# Changing a minibinder against a Panacea domain-containing protein

The target was a Panacea domain-containing protein from Bacillaceae.

Target sequence: MARALDVARYMIHLNNLGNAPRTGLTNLKIQKLLYYTFGMHRVMYGENLFNESISAWKYGPVVKEVYDAFKKYGYSNIEDDYWYEDYNITENEENAIVNTWKQLGQLPANILVEMTHNETPWLDAWRNDYNKVIEPRVIEEYFRQNYVATV

Starting minibinder: MLTPEEKLKKLKEDKEGIKSLIKTLKKNIKGSYTSPFMSGPKGRKQYIKFVRPYIKRLKKELKDVKDDIDDLEN

Predicted starting complex, target first:
């Protein structure tokens, strides 16, 4: 099980390998990709990708620990560079990240935000006045019903 | 401040970047049926719902960049 920051660092590494999306990689964009990768990993392997909570914020799902790590960049592209010694991820975790990156890594953050705004995991948590945490089971069930082919 | 030569170089790089992005997004739409991620029929429809309008915007940007290059070269 990775730390959410390890997953974020691997995504920054992928972005810097010369396959960087035209749209850049911001704190906001990393948060959306963490959410989708978490959901994909739950469906693929039946386990949490990371144990940090995902919460519904105004602009979609956020992992606060990772948000705080990169808040110094504001709305700008993250300029950090990371290598294999800077993160610890398993083969299964890497597979979930790479598959998510292939489909979503090229999209601008505002499109990813709009996607999450139209999905019940974020909507239901956002409308909850007392608890903004998006439960892992809610994410997994939504992804199984909507993003994975039925056998 | 960018020189005319630097501006032209930046526009040509942007043009190629937009073309490459459009190609990747079109491939992703075609491949969504076979990808482990976004492989369900609802997931594919959701992806296309957001990605197709983005491709249209990119095509307009590409045309604008091509026109700007033409203006600087002619």
């Amino acid at each position: 099980m990775a730390r959410a920051l390890d997953v974020a660092r691997y995504m920054i590494h992928l972005n810097n390998l010369g396959n960087a999306p035209r749209t850049g990689l911001t704190n906001l964009k990393i948060q959306k990709l963490l959410y989708y990768t978490f959901g994909m990993h739950r469906v693929m392997y039946g386990e949490n990708l990371f144990n940090e909570s995902i919460s519904a914020w105004k602009y979609g799902p956020v992992v606060k620990e990772v948000y705080d790590a990169f808040k110094k960049y504001g709305y700008s592209n993250i300029e950090d560079d990371y290598w294999y010694e800077d993160y610890n991820i398993t083969e299964n975790e890497e597979n979930a990240i790479v598959n998510t990156w292939k489909q979503l890594g090229q999209l601008p953050a505002n499109i990813l935000v709009e996607m999450t705004h139209n999905e019940t995991p974020w909507l239901d948590a956002w409308r909850n006045d007392y608890n903004k945490v998006i439960e892992p089971r809610v994410i997994e069930e939504y992804f199984r019903q909507n993003y994975v082919a039925t056998v | 401040m960018l020189t005319p030569e630097e501006k032209l170089k930046k526009l040509k790089e942007d043009k190629e970047g937009i073309k490459s992005l459009i190609k990747t997004l079109k491939k992703n739409i075609k491949g969504s049926y076979t990808s482990p991620f976004m492989s369900g029929p609802k997931g594919r429809k959701q992806y296309i719902k957001f990605v197709r309008p983005y491709i249209k915007r990119l095509k307009k940007e590409l045309k604008d960049v091509k026109d700007d290059i033409d203006d600087l070269e002619n």

Every structure and every effect on binding described here was predicted by a model, not measured.

## G to K at position 40

Changing G to K at position 40, in the binder's loop, improved the modelled interface. G40 had offered only a backbone hydrogen bond to target Y147. K40 lay along target N146 through A149 and hydrogen-bonded to the backbone of R144. Its long carbon chain and terminal amine probably suited a surface that mixes nonpolar groups with exposed backbone. This candidate became the parent, the design on which further changes were made.

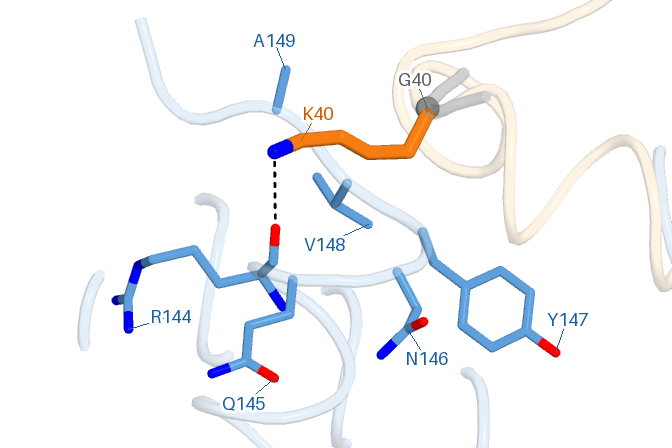
G to K at position 40 beside target R144 through A149, with the old side chain gray, the new one orange and target residues blue. Here and below, any dashes link polar atoms that lie close in one sampled model; the text follows the consensus of the predictions, so the two can differ.

## L to M at position 21, K to S at position 40

With L to M at position 21 and K to S at position 40, the candidate was expected to be a weaker binder and was dropped. In the first helix, M21 kept leucine's contact with target R22 but lost Q106. S40 still bonded to the backbone of target N146 and Y147, but no longer reached R144. Either loss could have mattered.

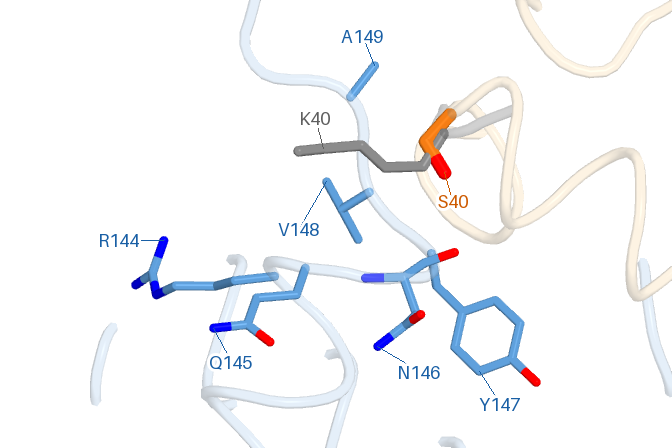
K to S at position 40, with target R144 through A149.

## T to Y at position 24

T to Y at position 24 was predicted to be harmless, though no help. In the first helix, T24 had only grazed target Q106, whereas Y24 rested against it and hydrogen-bonded to the backbone of K102. These extra contacts brought no evident gain, and the parent stayed.

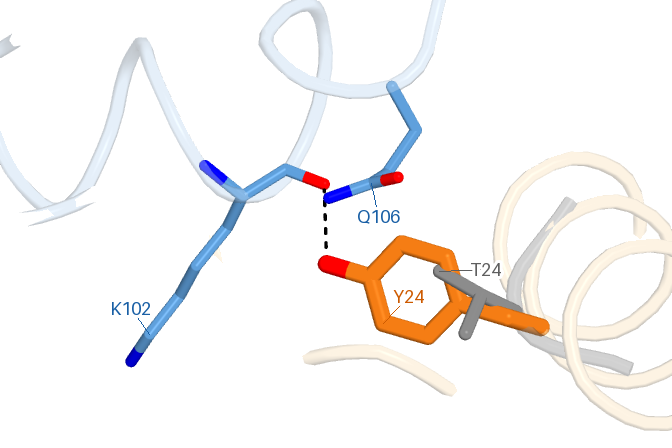
T to Y at position 24, with target K102 and Q106.

## N to D at position 28, M to A at position 38

N to D at position 28 and M to A at position 38 made the candidate inferior by the score, so neither was kept. N28, in the first helix, had hydrogen-bonded to the backbone of target K102. D28, which lacks the amide's hydrogen donor, simply leaned on Q103. In the loop, M38 had covered target Q103 and Y147, while the short A38 hardly reached Q103. Both losses were plausible causes.

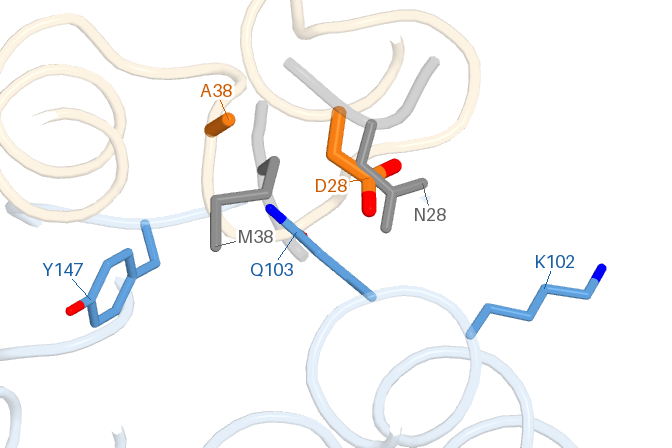
N to D at position 28 and M to A at position 38, with target K102, Q103 and Y147.

## M to K at position 38, Y to V at position 54

After M to K at position 38 and Y to V at position 54, the candidate was far less likely to bind, by the model, and was discarded. It could not be placed reliably on the target, so there were no new contacts to interpret. The changes had put a charge where M38 met target Q103 and Y147, and removed a second-helix ring that lay against target P108 and I111.

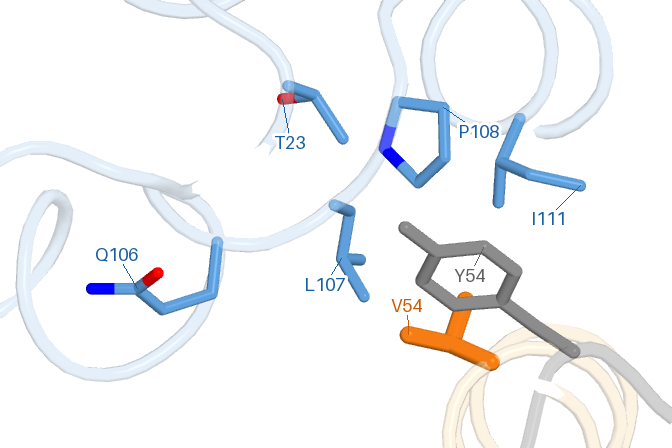
Y to V at position 54, with target T23, P108, I111 and nearby residues.

## L to W at position 21, S to H at position 39, E to P at position 61

The modelled interface deteriorated with L to W at position 21, S to H at position 39 and E to P at position 61, and the parent was retained. W21 added a contact with target T23 and a bond to the Q106 backbone. H39 preserved serine's backbone bond with target Y147. P61 gave up a salt bridge to target R22 and may also have strained the second helix, since proline cannot donate a helical hydrogen bond.

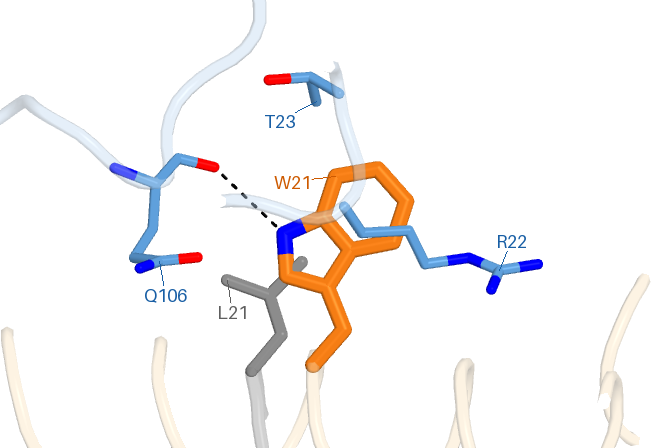
L to W at position 21, with target R22, T23 and Q106.

## F to L at position 37, F to L at position 50

F to L at positions 37 and 50 gave a candidate expected to be a stronger binder, which became the parent. In the loop, L37 kept phenylalanine's contacts with target M40, L104 and F143 and added T100, while losing Y36, Q103 and Y147. In the second helix, L50 sat against target I111 and M115, where F50 had met E114 and M115. Smaller, branched side chains may have fitted these greasy patches more comfortably, although neither change was tested alone.

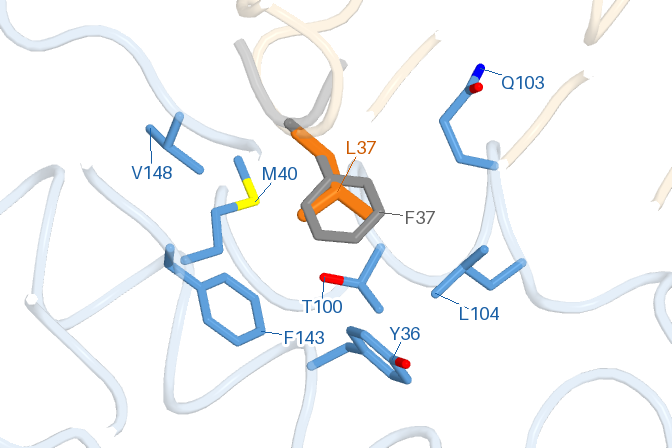
F to L at position 37, with target M40, T100, L104, F143 and nearby residues.

## L to Y at position 25, N to Y at position 28, S to V at position 39

Together, L to Y at position 25, N to Y at position 28 and S to V at position 39 were predicted to be very harmful, and none was kept. Y25 bonded to the backbone of target Q106 and L107, which leucine had only brushed. Y28 lay against target K102 and Q103 but lost asparagine's hydrogen bond. V39 held the bond to target Y147 but lost V148. With gains as well as losses, the contacts did not explain so large a drop.

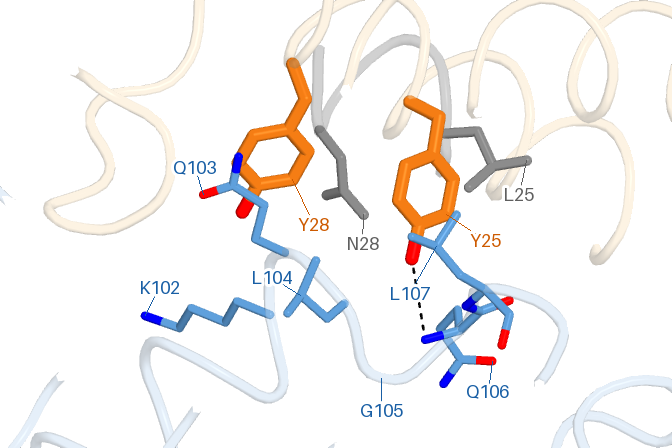
L to Y at position 25 and N to Y at position 28, with target K102 through L107.

## L to R at position 21, G to N at position 43, E to L at position 61

The candidate carrying L to R at position 21, G to N at position 43 and E to L at position 61 was far inferior by the score and was set aside. R21 left target R22 for T23 and the Q106 backbone, and L61 lost the salt bridge to R22. In the second helix, G43 had bonded backbone to backbone with target N146. N43 instead bonded to target E119, Y142 and Y147, while binder S39 lost its backbone bond to Y147. A side chain at 43 may have disturbed a close approach that glycine allowed.

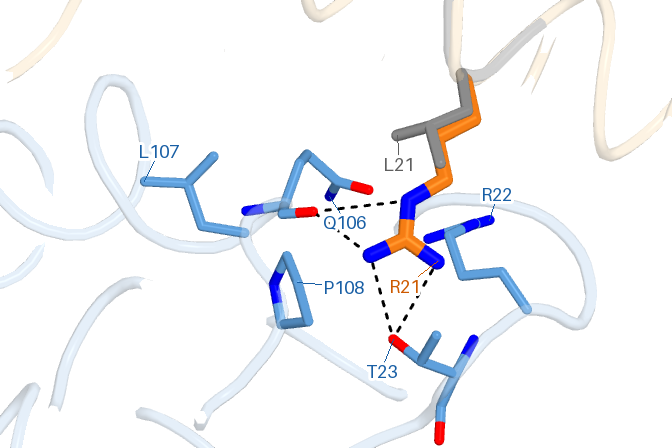
L to R at position 21, with target R22, T23 and Q106 through P108.

## S to A at position 32, P to E at position 36

S to A at position 32 and P to E at position 36 left the modelled interface about as it was, so the parent stood. Both residues at 32, in the first helix, scarcely met target Q103. In the loop, E36 kept proline's contact with target M40 and formed hydrogen bonds to N95 and N99. Losses elsewhere, including binder N28's bond to target K102, may have offset these.

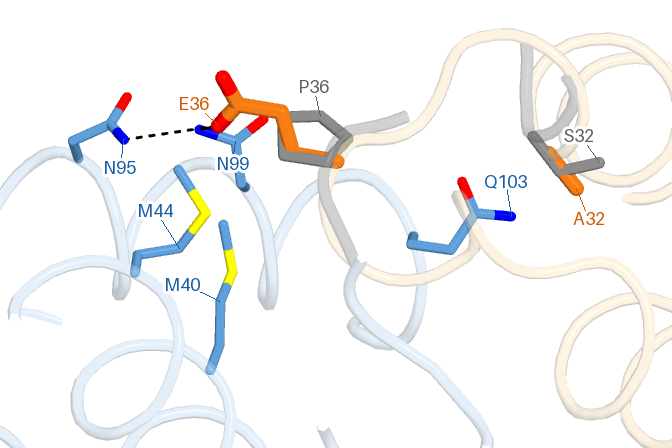
P to E at position 36 and S to A at position 32, with target M40, M44, N95, N99 and Q103.

## I to W at position 18, S to L at position 32, K to S at position 42

With I to W at position 18, S to L at position 32 and K to S at position 42, the candidate was more likely to bind, by the model, and became the parent. W18, in the first helix, lay against target R22 as isoleucine had, and L32 remained at the fringe of Q103. In the second helix, K42 had only skimmed target N146, but the short hydroxyl-bearing S42 bonded to both its backbone and its side chain. Binder Q46 also gained contacts with target M115 and N118. These gains were a plausible explanation, though no change was isolated. Binder E61 lost its salt bridge to target R22, suggesting that it was dispensable.

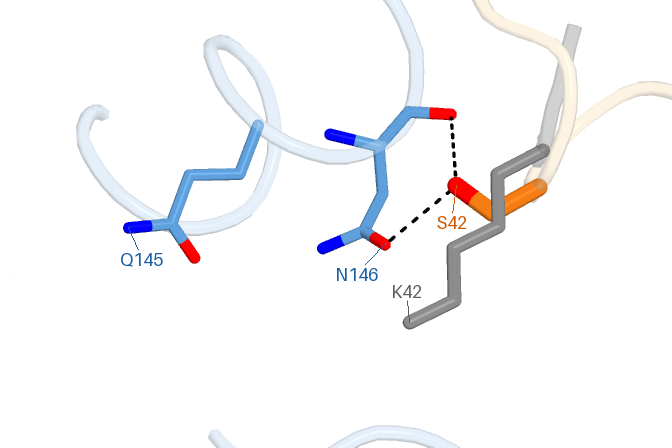
K to S at position 42, with target Q145 and N146.

## W to L at position 18, Y to H at position 47

W to L at position 18 and Y to H at position 47 were predicted to be harmful as a pair and were dropped. L18 still touched target R22. In the second helix, H47 kept a hydrogen bond to target Q103 but lost tyrosine's bond to its backbone and the contact with L104, probably because the smaller ring fell short. Binder Q46 also lost target M115 and N118.

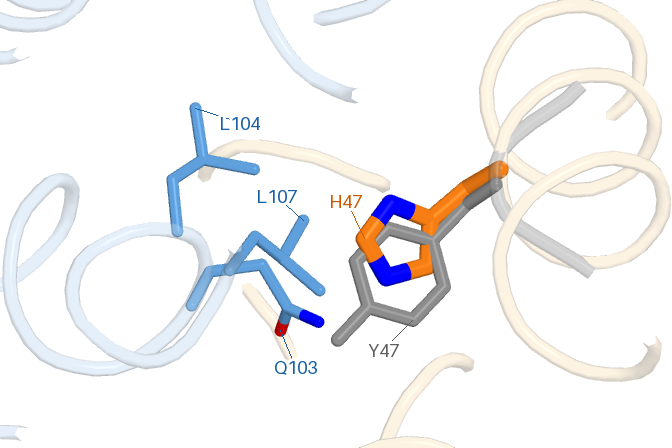
Y to H at position 47, with target Q103, L104 and L107.

## S to I at position 42, Y to W at position 54

A much weaker binder was expected from S to I at position 42 with Y to W at position 54, and the parent remained. Lacking a hydroxyl, I42 lost both bonds to target N146, and binder Q46 again let go of target M115 and N118. W54 added target T23 and L107 to tyrosine's contacts with P108 and I111, but this wider coverage did not rescue the candidate.

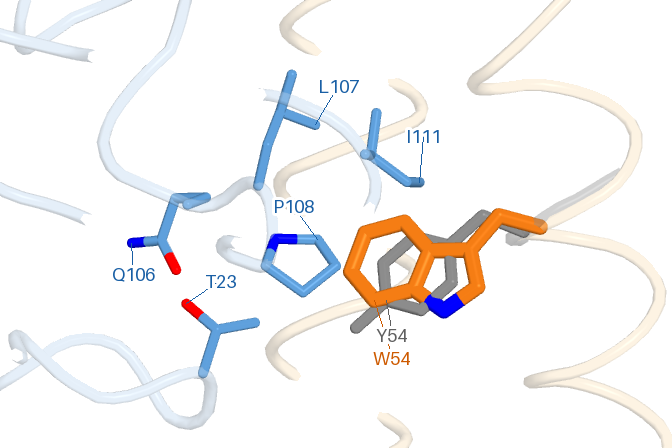
Y to W at position 54, with target T23, P108, I111 and nearby residues.

## D to K at position 14, L to Y at position 37

D to K at position 14 and L to Y at position 37 made the modelled interface deteriorate, so both were discarded. In the first helix, K14 lost aspartate's salt bridge to target R22 and brought a like charge near it. Y37 reached more of the target than leucine, including Y36, F143 and Y147, but binder K40 lost its bond to target R144. The charge reversal, the larger ring or both could have been responsible.

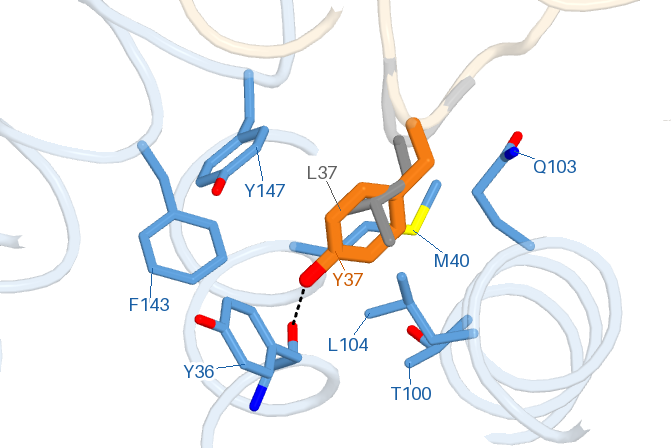
L to Y at position 37, with target Y36, M40, L104, F143, Y147 and nearby residues.

## S to A at position 39

By the score, S to A at position 39 was about level with the parent, which was kept. A39 preserved the backbone bond with target Y147 and the contacts with V148 and A149, so the serine hydroxyl appeared unnecessary.

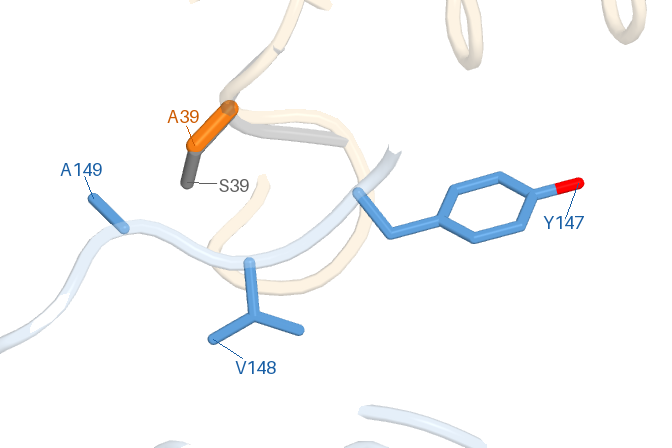
S to A at position 39, with target Y147, V148 and A149.

## K to R at position 40

K to R at position 40 was predicted to be neutral and was not adopted. R40 covered target N146 through A149 as lysine had, bonding to the backbone of Q145 instead of R144. Either long, basic side chain seemed to serve.

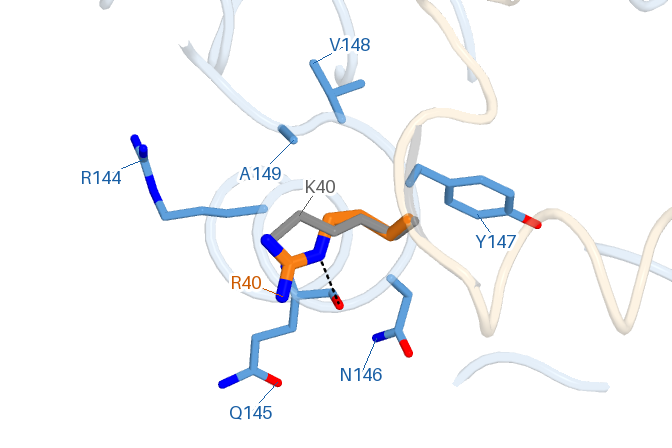
K to R at position 40, with target R144 through A149.

## The best design

The best design carried W18, L32, L37, K40, S42 and L50 as its changes. It was far more likely to bind than the start, by the model, and its interface was predicted with confidence.

Final sequence: MLTPEEKLKKLKEDKEGWKSLIKTLKKNIKGLYTSPLMSKPSGRKQYIKLVRPYIKRLKKELKDVKDDIDDLEN

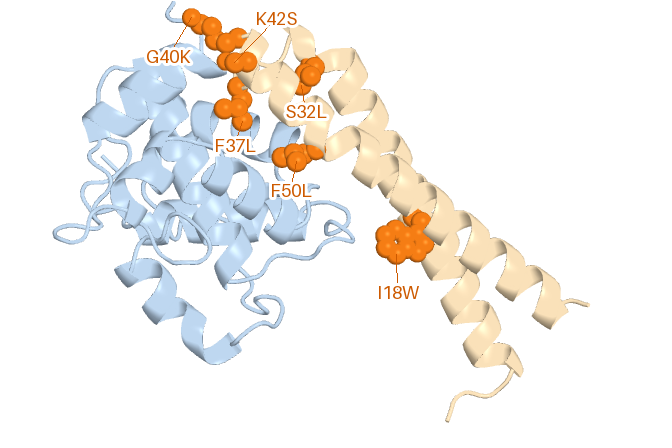
The final complex, with the target pale blue, the binder pale orange and the side chains that differ from the start as orange spheres.

## What this target wants

The predictions favored a binder whose loop and second helix followed target R144 through A149. The clearest preference, supported by single changes, was a long, basic side chain at binder position 40. Position 39 bonded through its backbone and accepted S or A. A small hydrogen-bonding residue at 42 and glycine at 43 appeared to suit target N146.

The other preferences came from combined changes and were less certain. The predictions favored binder L37 against target M40 and L104, M38 against Q103 and Y147, and Y47 against Q103 and L104. Binder L50 and Y54 covered the patch formed by target P108, I111 and M115, with Q46 bonding to target N118 nearby. On the first helix, acidic D14 and hydrophobic W18 met target R22, while N28 bonded to the K102 backbone.

The predictions argued for caution about shrinking or charging binder position 38, reversing the charge at 14, adding bulk at 42 or 43, and replacing Y47 or Y54. Larger aromatic residues at 21, 24, 25, 37 and 54 all added contacts, yet none of those candidates was expected to bind more strongly than its parent.